# A helical minibinder on the helices and loops of a bacterial CRM domain protein

The surface this binder covers, on a bacterial CRM domain-containing protein, is made partly of helices and partly of loops. It mixes tyrosine rings and aliphatic side chains with acidic and basic groups. The binder, 76 residues long, lays two helices against it.

Target sequence: MLVYEGYELINSKQRSKLRSFAHHIKPSIYIGKSGLTDGVYSSISESLDSQELIKVKFNENKDLKKKLISDSELKLSATVVGSIGNTVIIYKPNEDLVQRKYKI

Starting binder sequence: SEAEETFQIATRNLIITQIKLALVNAALRRVRSPPSRRELRKLRRMVRKQLRQRQRNHRRALRKYRASLAAEAAAQ

Backbone model:
């Protein structure tokens, strides 16, 4: 059964290119002790819709990082393109090709 | 064309989201535990929001694609 959340195939070369772009991005969202609340997911979703490529930084909890990685496709319709230290890099391209911010 | 490709992407994503909603609804018919049902209802709410966005995007992409076809025909 298709539990496919990225909506678009992104190969390893494209993922590497996105990680390169993300190097110059400051984290958009910081996850604290309250964890991955519904409000946090809403904030992440809004950031993805406006920026397409974002970093989410975790202050203290590897379990929350792992949960966000597993939830990205199902809850956010987005692809994790990198995970470095306490940071997760998430990508959700605009469906309108003309409006896309990143050409990969 | 970009308009055609955008329309194809929007159509695919709409179908995927419709399937995701169907799977969540099927899970809600099977699962009895109140905590598990509560989490599935939260997921369904999120997927329904996604579906509304996909429907809007699909309508917009279709309009743009039809407009591009009409412009092409007029230029002939």
């Amino acid at each position: 059964m298709l539990v496919y959340e990225g909506y678009e195939l992104i190969n390893s070369k494209q993922r590497s290119k996105l990680r390169s772009f993300a190097h110059h991005i400051k984290p958009s969202i910081y996850i604290g002790k309250s964890g991955l609340t519904d409000g946090v997911y809403s904030s992440i979703s809004e950031s993805l819709d406006s920026q397409e490529l974002i970093k989410v930084k975790f202050n203290e909890n590897k379990d929350l990082k792992k949960k966000l990685i597993s939830d990205s496709e199902l809850k956010l319709s987005a692809t994790v393109v990198g995970s470095i230290g306490n940071t997760v890099i998430i990508y959700k391209p605009n469906e309108d090709l003309v409006q896309r911010k990143y050409k990969i | 064309s970009e308009a055609e490709e955008t329309f194809q992407i929007a159509t695919r994503n709409l179908i995927i989201t419709q399937i995701k909603l169907a799977l969540v609804n099927a899970a809600l018919r099977r699962v009895r535990s109140p905590p598990s049902r509560r989490e599935l209802r939260k997921l369904r709410r999120m997927v329904r929001k996604q579906l509304r966005q996909r429907q809007r995007n699909h309508r917009r992409a279709l309009r743009k694609y039809r407009a591009s076809l009409a412009a092409e025909a007029a230029a002939q």

The structures and the effects on binding described here are computed predictions, plausible but never measured. Each variant makes one replacement in the running best, initially the starting design, and is compared with it.

## Helix 2 opposite the target's Lys75 and Ser77

The binder's Gln50, on helix 2, hydrogen-bonds to the target's Ser77 and to the backbone of its Lys75. Gln50Trp brings a large predicted loss. The variant cannot be placed on the target with confidence, so its contacts are unknown. A bulky indole is probably a poor substitute for an amide among these polar partners.

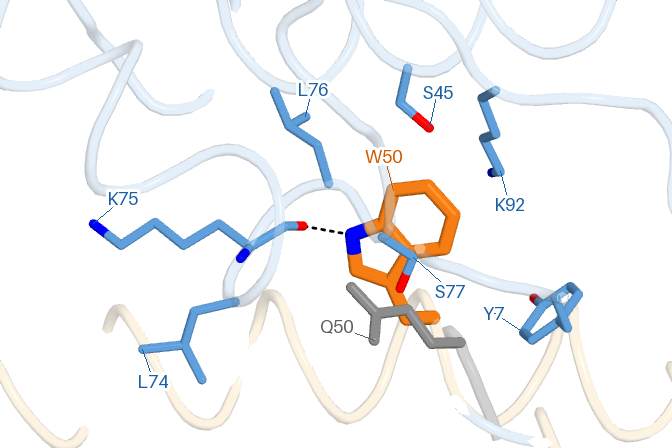
Gln50Trp near the target's Lys75, Ser77 and Lys92, with the old side chain in gray, the new one in orange and target residues in blue. Each close-up shows one of several predicted models, with close polar atoms joined by dashes; only those that persist from model to model count as bonds in the text.

## Helix 1 along the target's Tyr7

On helix 1, the binder's Arg12 makes a hydrogen bond to the backbone of the target's Tyr7. The predicted effect of Arg12His is strongly negative, and no reliable arrangement of the complex emerges. Histidine is shorter than arginine and mostly uncharged, so it may lack the reach or the charge that this position uses.

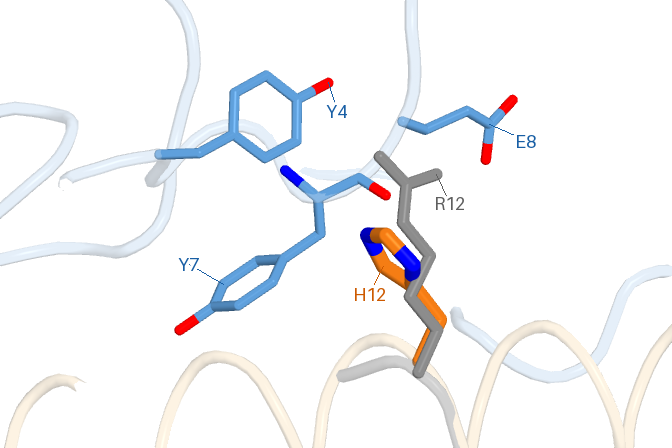
Arg12His, laid onto the earlier design's pose, beside the target's Tyr4, Tyr7 and Glu8.

Arg12Phe exchanges the same backbone-bonding arginine for an aromatic ring. The result is a predicted loss, though a smaller one than with histidine. The binder's position is again uncertain. Phenylalanine has no side-chain hydrogen bond donor, and the nearby target tyrosines apparently offer too little in return.

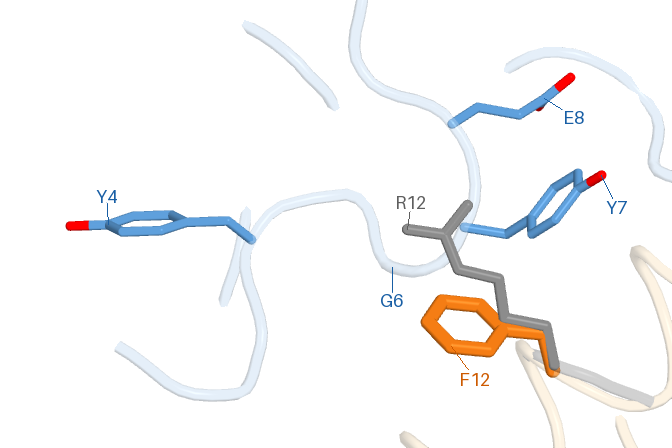
Arg12Phe with the target's Tyr4, Gly6, Tyr7 and Glu8.

With Arg12Val, a short, branched side chain takes the place of the arginine that reaches the target's Tyr7. The predicted effect is negative. There is no trustworthy geometry to inspect, but valine offers neither length nor polarity, and its low helix propensity may add to the cost.

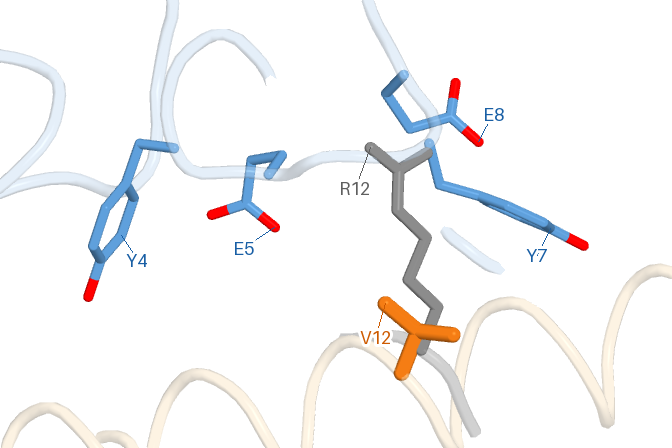
Arg12Val with the target's Tyr4, Glu5, Tyr7 and Glu8.

Two turns along, the binder's Lys20 hydrogen-bonds to the target's Tyr7 and to the backbone of its Leu74, while also resting against that leucine. Lys20Arg keeps the positive charge and gives a predicted loss. The modelled complex is too uncertain to show new contacts. Charge alone seems insufficient here, perhaps because a broad guanidinium fits less easily between these partners than lysine's compact amine. The starting design remains the running best.

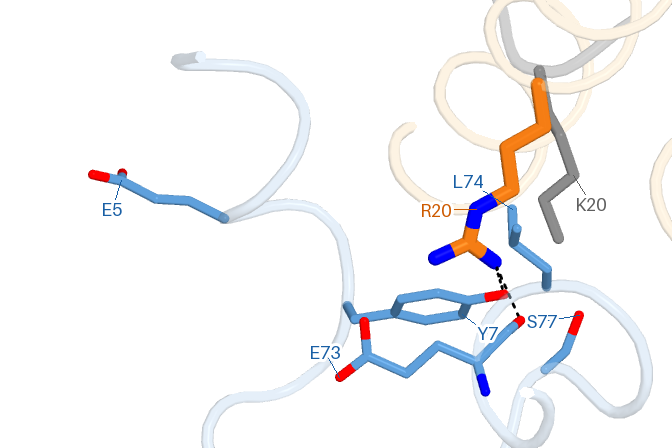
Lys20Arg among the target's Tyr7, Glu73, Leu74 and Ser77.

## Helix 2 at the target's Asp38 and Tyr41

The binder's Lys42 only grazes Asp38, on a helix of the target. Lys42Phe produces a large predicted gain and becomes the running best. The ring lies against both Asp38 and Tyr41 of the target, probably giving the tyrosine a broad nonpolar partner that a flexible lysine does not supply.

Neighboring contacts change too. The binder's Glu39 gains salt bridges to the target's Lys67 and Lys75, and binder Leu43 now meets that Lys75. Packing is lost between binder Met46 and target Lys75, and between binder Arg54 and target Glu95. Part of the benefit may therefore come from how the whole helix settles.

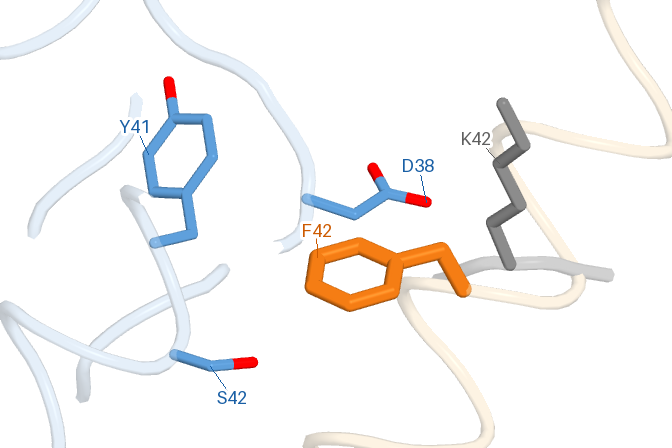
Lys42Phe with the target's Asp38, Tyr41 and Ser42.

## Helix 1 from the target's Tyr7 to its Val98

In the running best, which now carries Phe42, the binder's Arg12 has only marginal contact with the target's Gly6 and Tyr7. For Arg12Leu the predicted effect is strongly negative. Leucine does sit against the target's Tyr7, so the contacts do not explain the loss. Every replacement tried here removes a long cationic side chain, which suggests that arginine contributes something, possibly electrostatic, beyond its direct contacts.

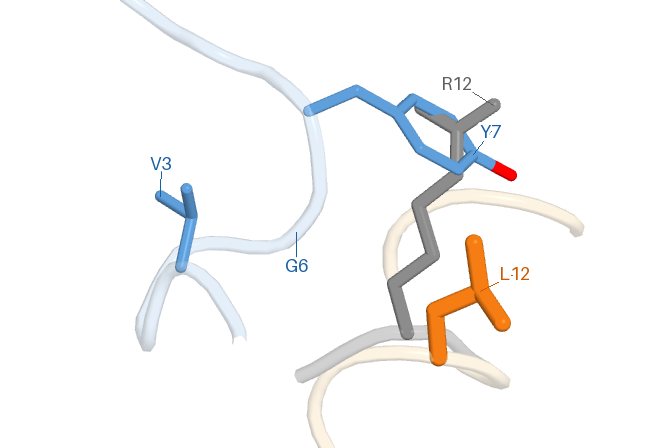
Arg12Leu beside the target's Val3, Gly6 and Tyr7.

At the start of helix 1, the binder's Glu2 leans on the target's Val98. A predicted gain follows from Glu2Leu, which is carried forward with Phe42. The new leucine contacts the target's Leu97. An aliphatic side chain plausibly suits this leucine and valine patch better than a carboxylate, which is costly to withdraw from water.

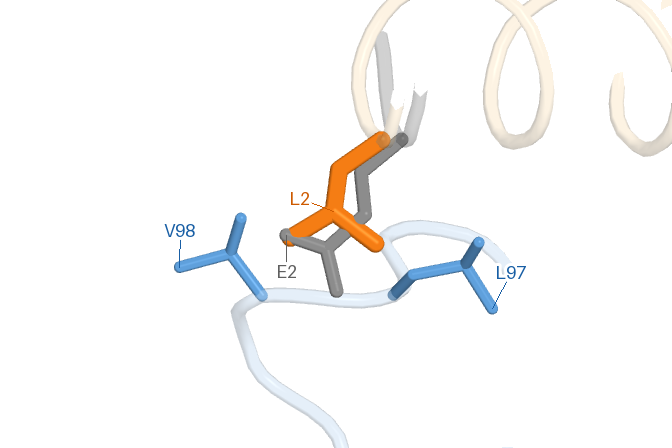
Glu2Leu with the target's Leu97 and Val98.

## Positions 50 and 42 on helix 2

The binder's Gln50 hydrogen-bonds to the target's Lys92 in the current running best. Gln50Phe has a negative predicted effect. The ring lies across the target's Lys75, Leu76 and Ser77, and binder Gln53 gains a hydrogen bond to target Asp49, but the bond to Lys92 is gone. Taken with the tryptophan variant, this suggests that aromatic bulk does not repay the loss of a polar partner at this site.

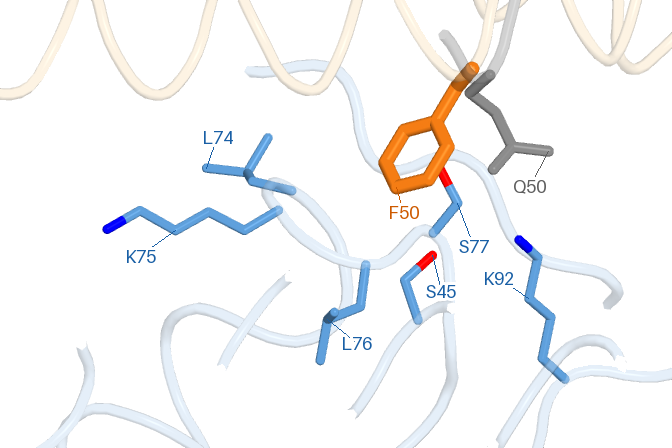
Gln50Phe with the target's Lys75, Leu76, Ser77 and Lys92.

Phe42Asn substitutes a small amide for the binder ring that covers the target's Asp38 and Tyr41. The outcome is a predicted loss. Asparagine touches Asp38 and hydrogen-bonds to it, but no longer reaches Tyr41. Elsewhere, binder Ile19 meets target Val3 and binder Lys20 bonds to target Ser77. The contact with the tyrosine appears to be worth more than these additions, and Phe42 stays.

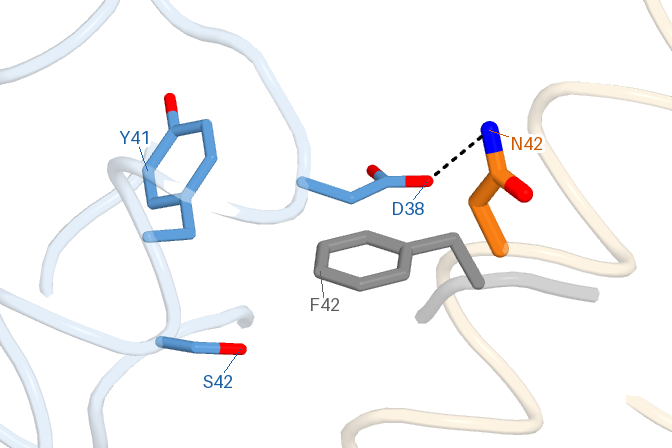
Phe42Asn with the target's Asp38, Tyr41 and Ser42.

## Helix 1 against the target's loops

The binder's Ala10 just brushes Glu95, in a loop of the target. Ala10Gly leaves the prediction essentially unchanged and is not kept. Glycine makes no persistent contact with the target, and binder Ile9 loses its packing against Glu95. The alanine methyl group seems to contribute little to recognition.

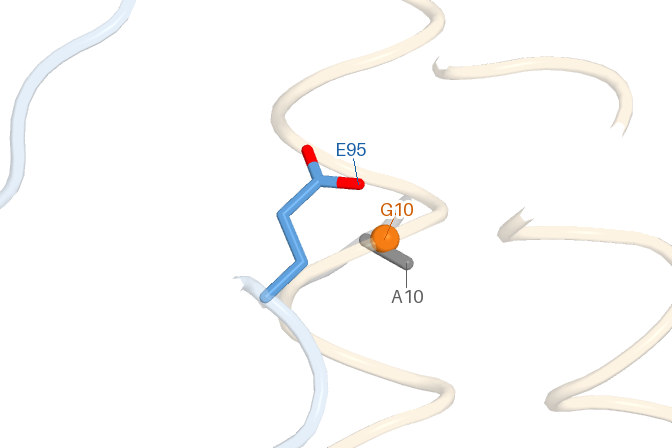
Ala10Gly beside the target's Glu95.

Ala10Tyr puts a large side chain where that alanine lightly meets the target's Glu95. The predicted loss is large. Tyrosine presses against the target's Glu95 and Leu97 and hydrogen-bonds to their backbones, but the binder shifts. Its Leu2 and Glu5 come away from target Leu97, and its Thr6 stops packing against target Asp96.

New polar links form on helix 2, from binder Lys49 to target Ser45 and Asp49, and from binder Arg60 to target Asp96. The likely reading is that the ring finds room only by displacing the start of helix 1, whose contacts matter more than the new ones.

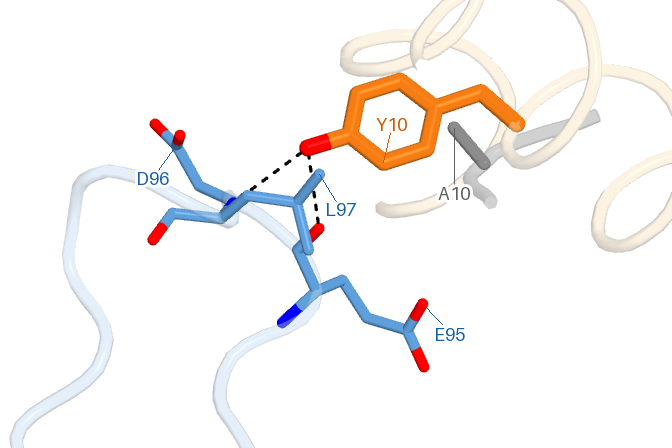
Ala10Tyr with the target's Glu95, Asp96 and Leu97.

The binder's Ile16 rests on the target's Tyr7. The predicted effect of Ile16Leu is neutral, and isoleucine is retained. Leucine contacts the target's Tyr4 instead, while a salt bridge appears between binder Arg38 and target Asp38. Trading one aliphatic contact with a tyrosine for another is apparently an even exchange.

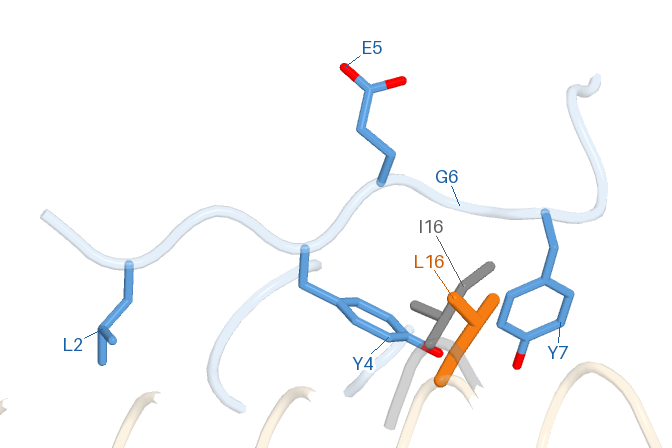
Ile16Leu near the target's Tyr4, Gly6 and Tyr7.

## Helix 2 from the target's Tyr41 to its Lys92

Phe42Trp enlarges the binder ring that lies on the target's Asp38 and Tyr41. There is no appreciable predicted change, so the running best keeps phenylalanine. Tryptophan preserves both contacts, hydrogen-bonds to Asp38 and extends to the target's Lys75; binder Lys20 also gains a bond to target Ser77. Both aromatic residues reach Tyr41, whereas lysine and asparagine do not, so covering that tyrosine is probably the main job of position 42.

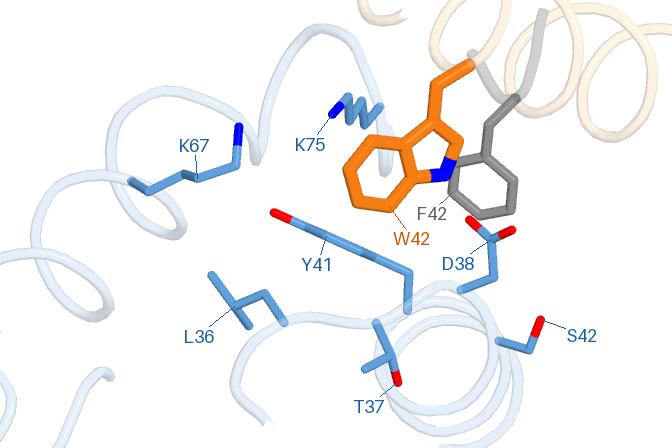
Phe42Trp among the target's Asp38, Tyr41, Lys67 and Lys75.

Gln50Asp places a shorter, negatively charged side chain where the binder's glutamine hydrogen-bonds to the target's Lys92. The predicted effect is positive, and this variant becomes the running best. Aspartate forms a salt bridge with Lys92 and a hydrogen bond with the target's Ser77. On helix 1, binder Thr17 gains a hydrogen bond to target Tyr7, and binder Lys20 gains one to target Ser77.

A carboxylate can complement the lysine's charge and accept a bond from the serine's hydroxyl at once. That would explain why it fares better than the neutral amide, which in turn fares better than either aromatic ring.

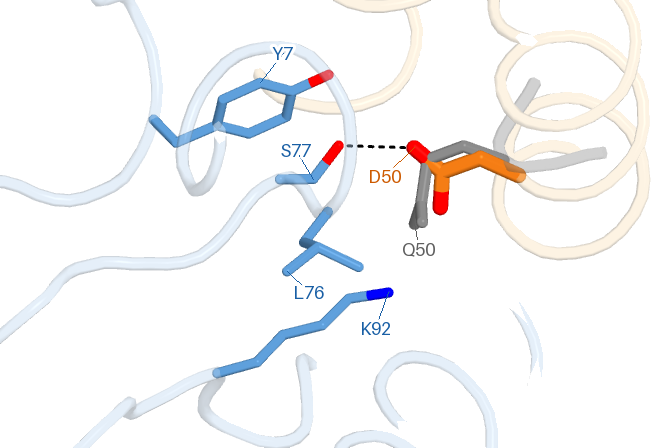
Gln50Asp with the target's Tyr7, Leu76, Ser77 and Lys92.

## The far end of helix 2

The binder's Leu69 has no lasting contact with the target. Leu69Val yields neither a predicted gain nor a predicted loss, and it is not carried forward. Valine likewise stays clear of the interface, which is presumably why the exchange matters so little.

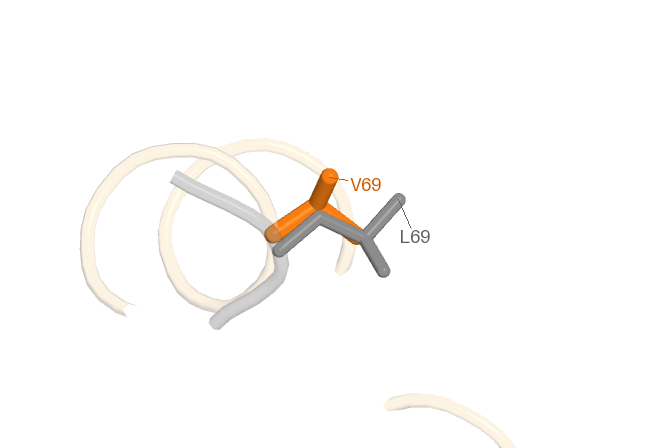
Leu69Val, with no target residue close enough to be drawn.

## Helix 1 at the target's Glu95 and Leu97

The binder's Ile9 lies against both Glu95 and Leu97 of the target. Trimming it with Ile9Ala causes a large predicted loss. Alanine keeps only a faint contact with Glu95, and binder Thr6 loses its packing against target Asp96, although binder Asn57 gains some against Glu95. The isoleucine probably fills space that a methyl group cannot, helping to seat this stretch of helix 1.

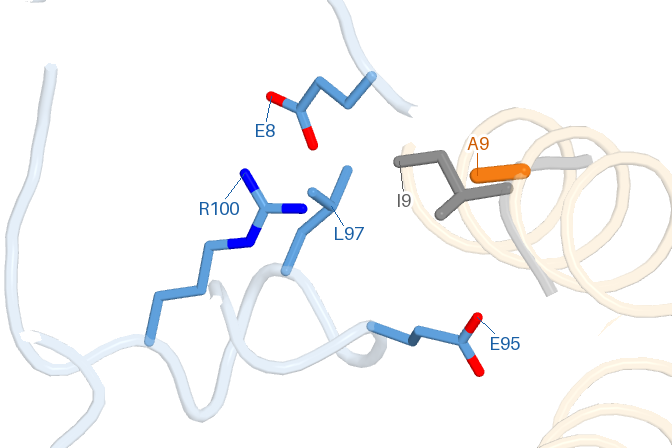
Ile9Ala with the target's Glu8, Glu95, Leu97 and Arg100.

## The whole interface

The best design overall carries Glu2Leu, Lys42Phe and Gln50Asp. It shows a large predicted gain over the starting design, and its interface is modelled with confidence.

Final binder sequence: SLAEETFQIATRNLIITQIKLALVNAALRRVRSPPSRRELRFLRRMVRKDLRQRQRNHRRALRKYRASLAAEAAAQ

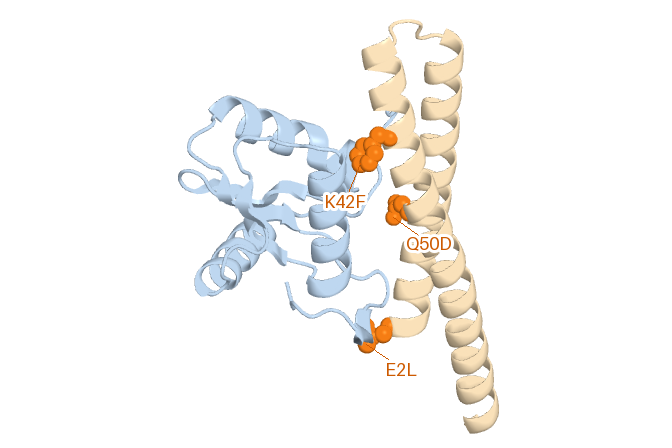
The whole final complex, with the target in pale blue, the binder in pale orange and the side chains that differ from the start as orange spheres.

On helix 2, the predictions favor an aromatic ring at binder position 42 to cover the target's Tyr41, with phenylalanine and tryptophan about equal. At position 50 they favor a short acidic side chain that pairs with the target's Lys92 and Ser77. Modelled salt bridges from the binder's Glu39, Lys49, Arg54 and Lys64 accompany these contacts, though no variant tests them directly.

On helix 1, they favor aliphatic side chains against the target's Leu97: leucine at binder position 2 and isoleucine at position 9. Lysine is preferred to arginine at position 20, and arginine at position 12 outperforms every alternative tried, although it has no firm contact in the final model. Position 16 accepts either isoleucine or leucine, and position 10 is best kept small.

The changes to avoid, by these predictions, are aromatic bulk at binder positions 10 and 50, a small polar residue at 42, truncation at 9, and removal of Arg12 or Lys20. Added contacts alone are a poor guide on this target: predicted binding improves when a side chain matches the chemistry of its patch and leaves the rest of the binder well seated.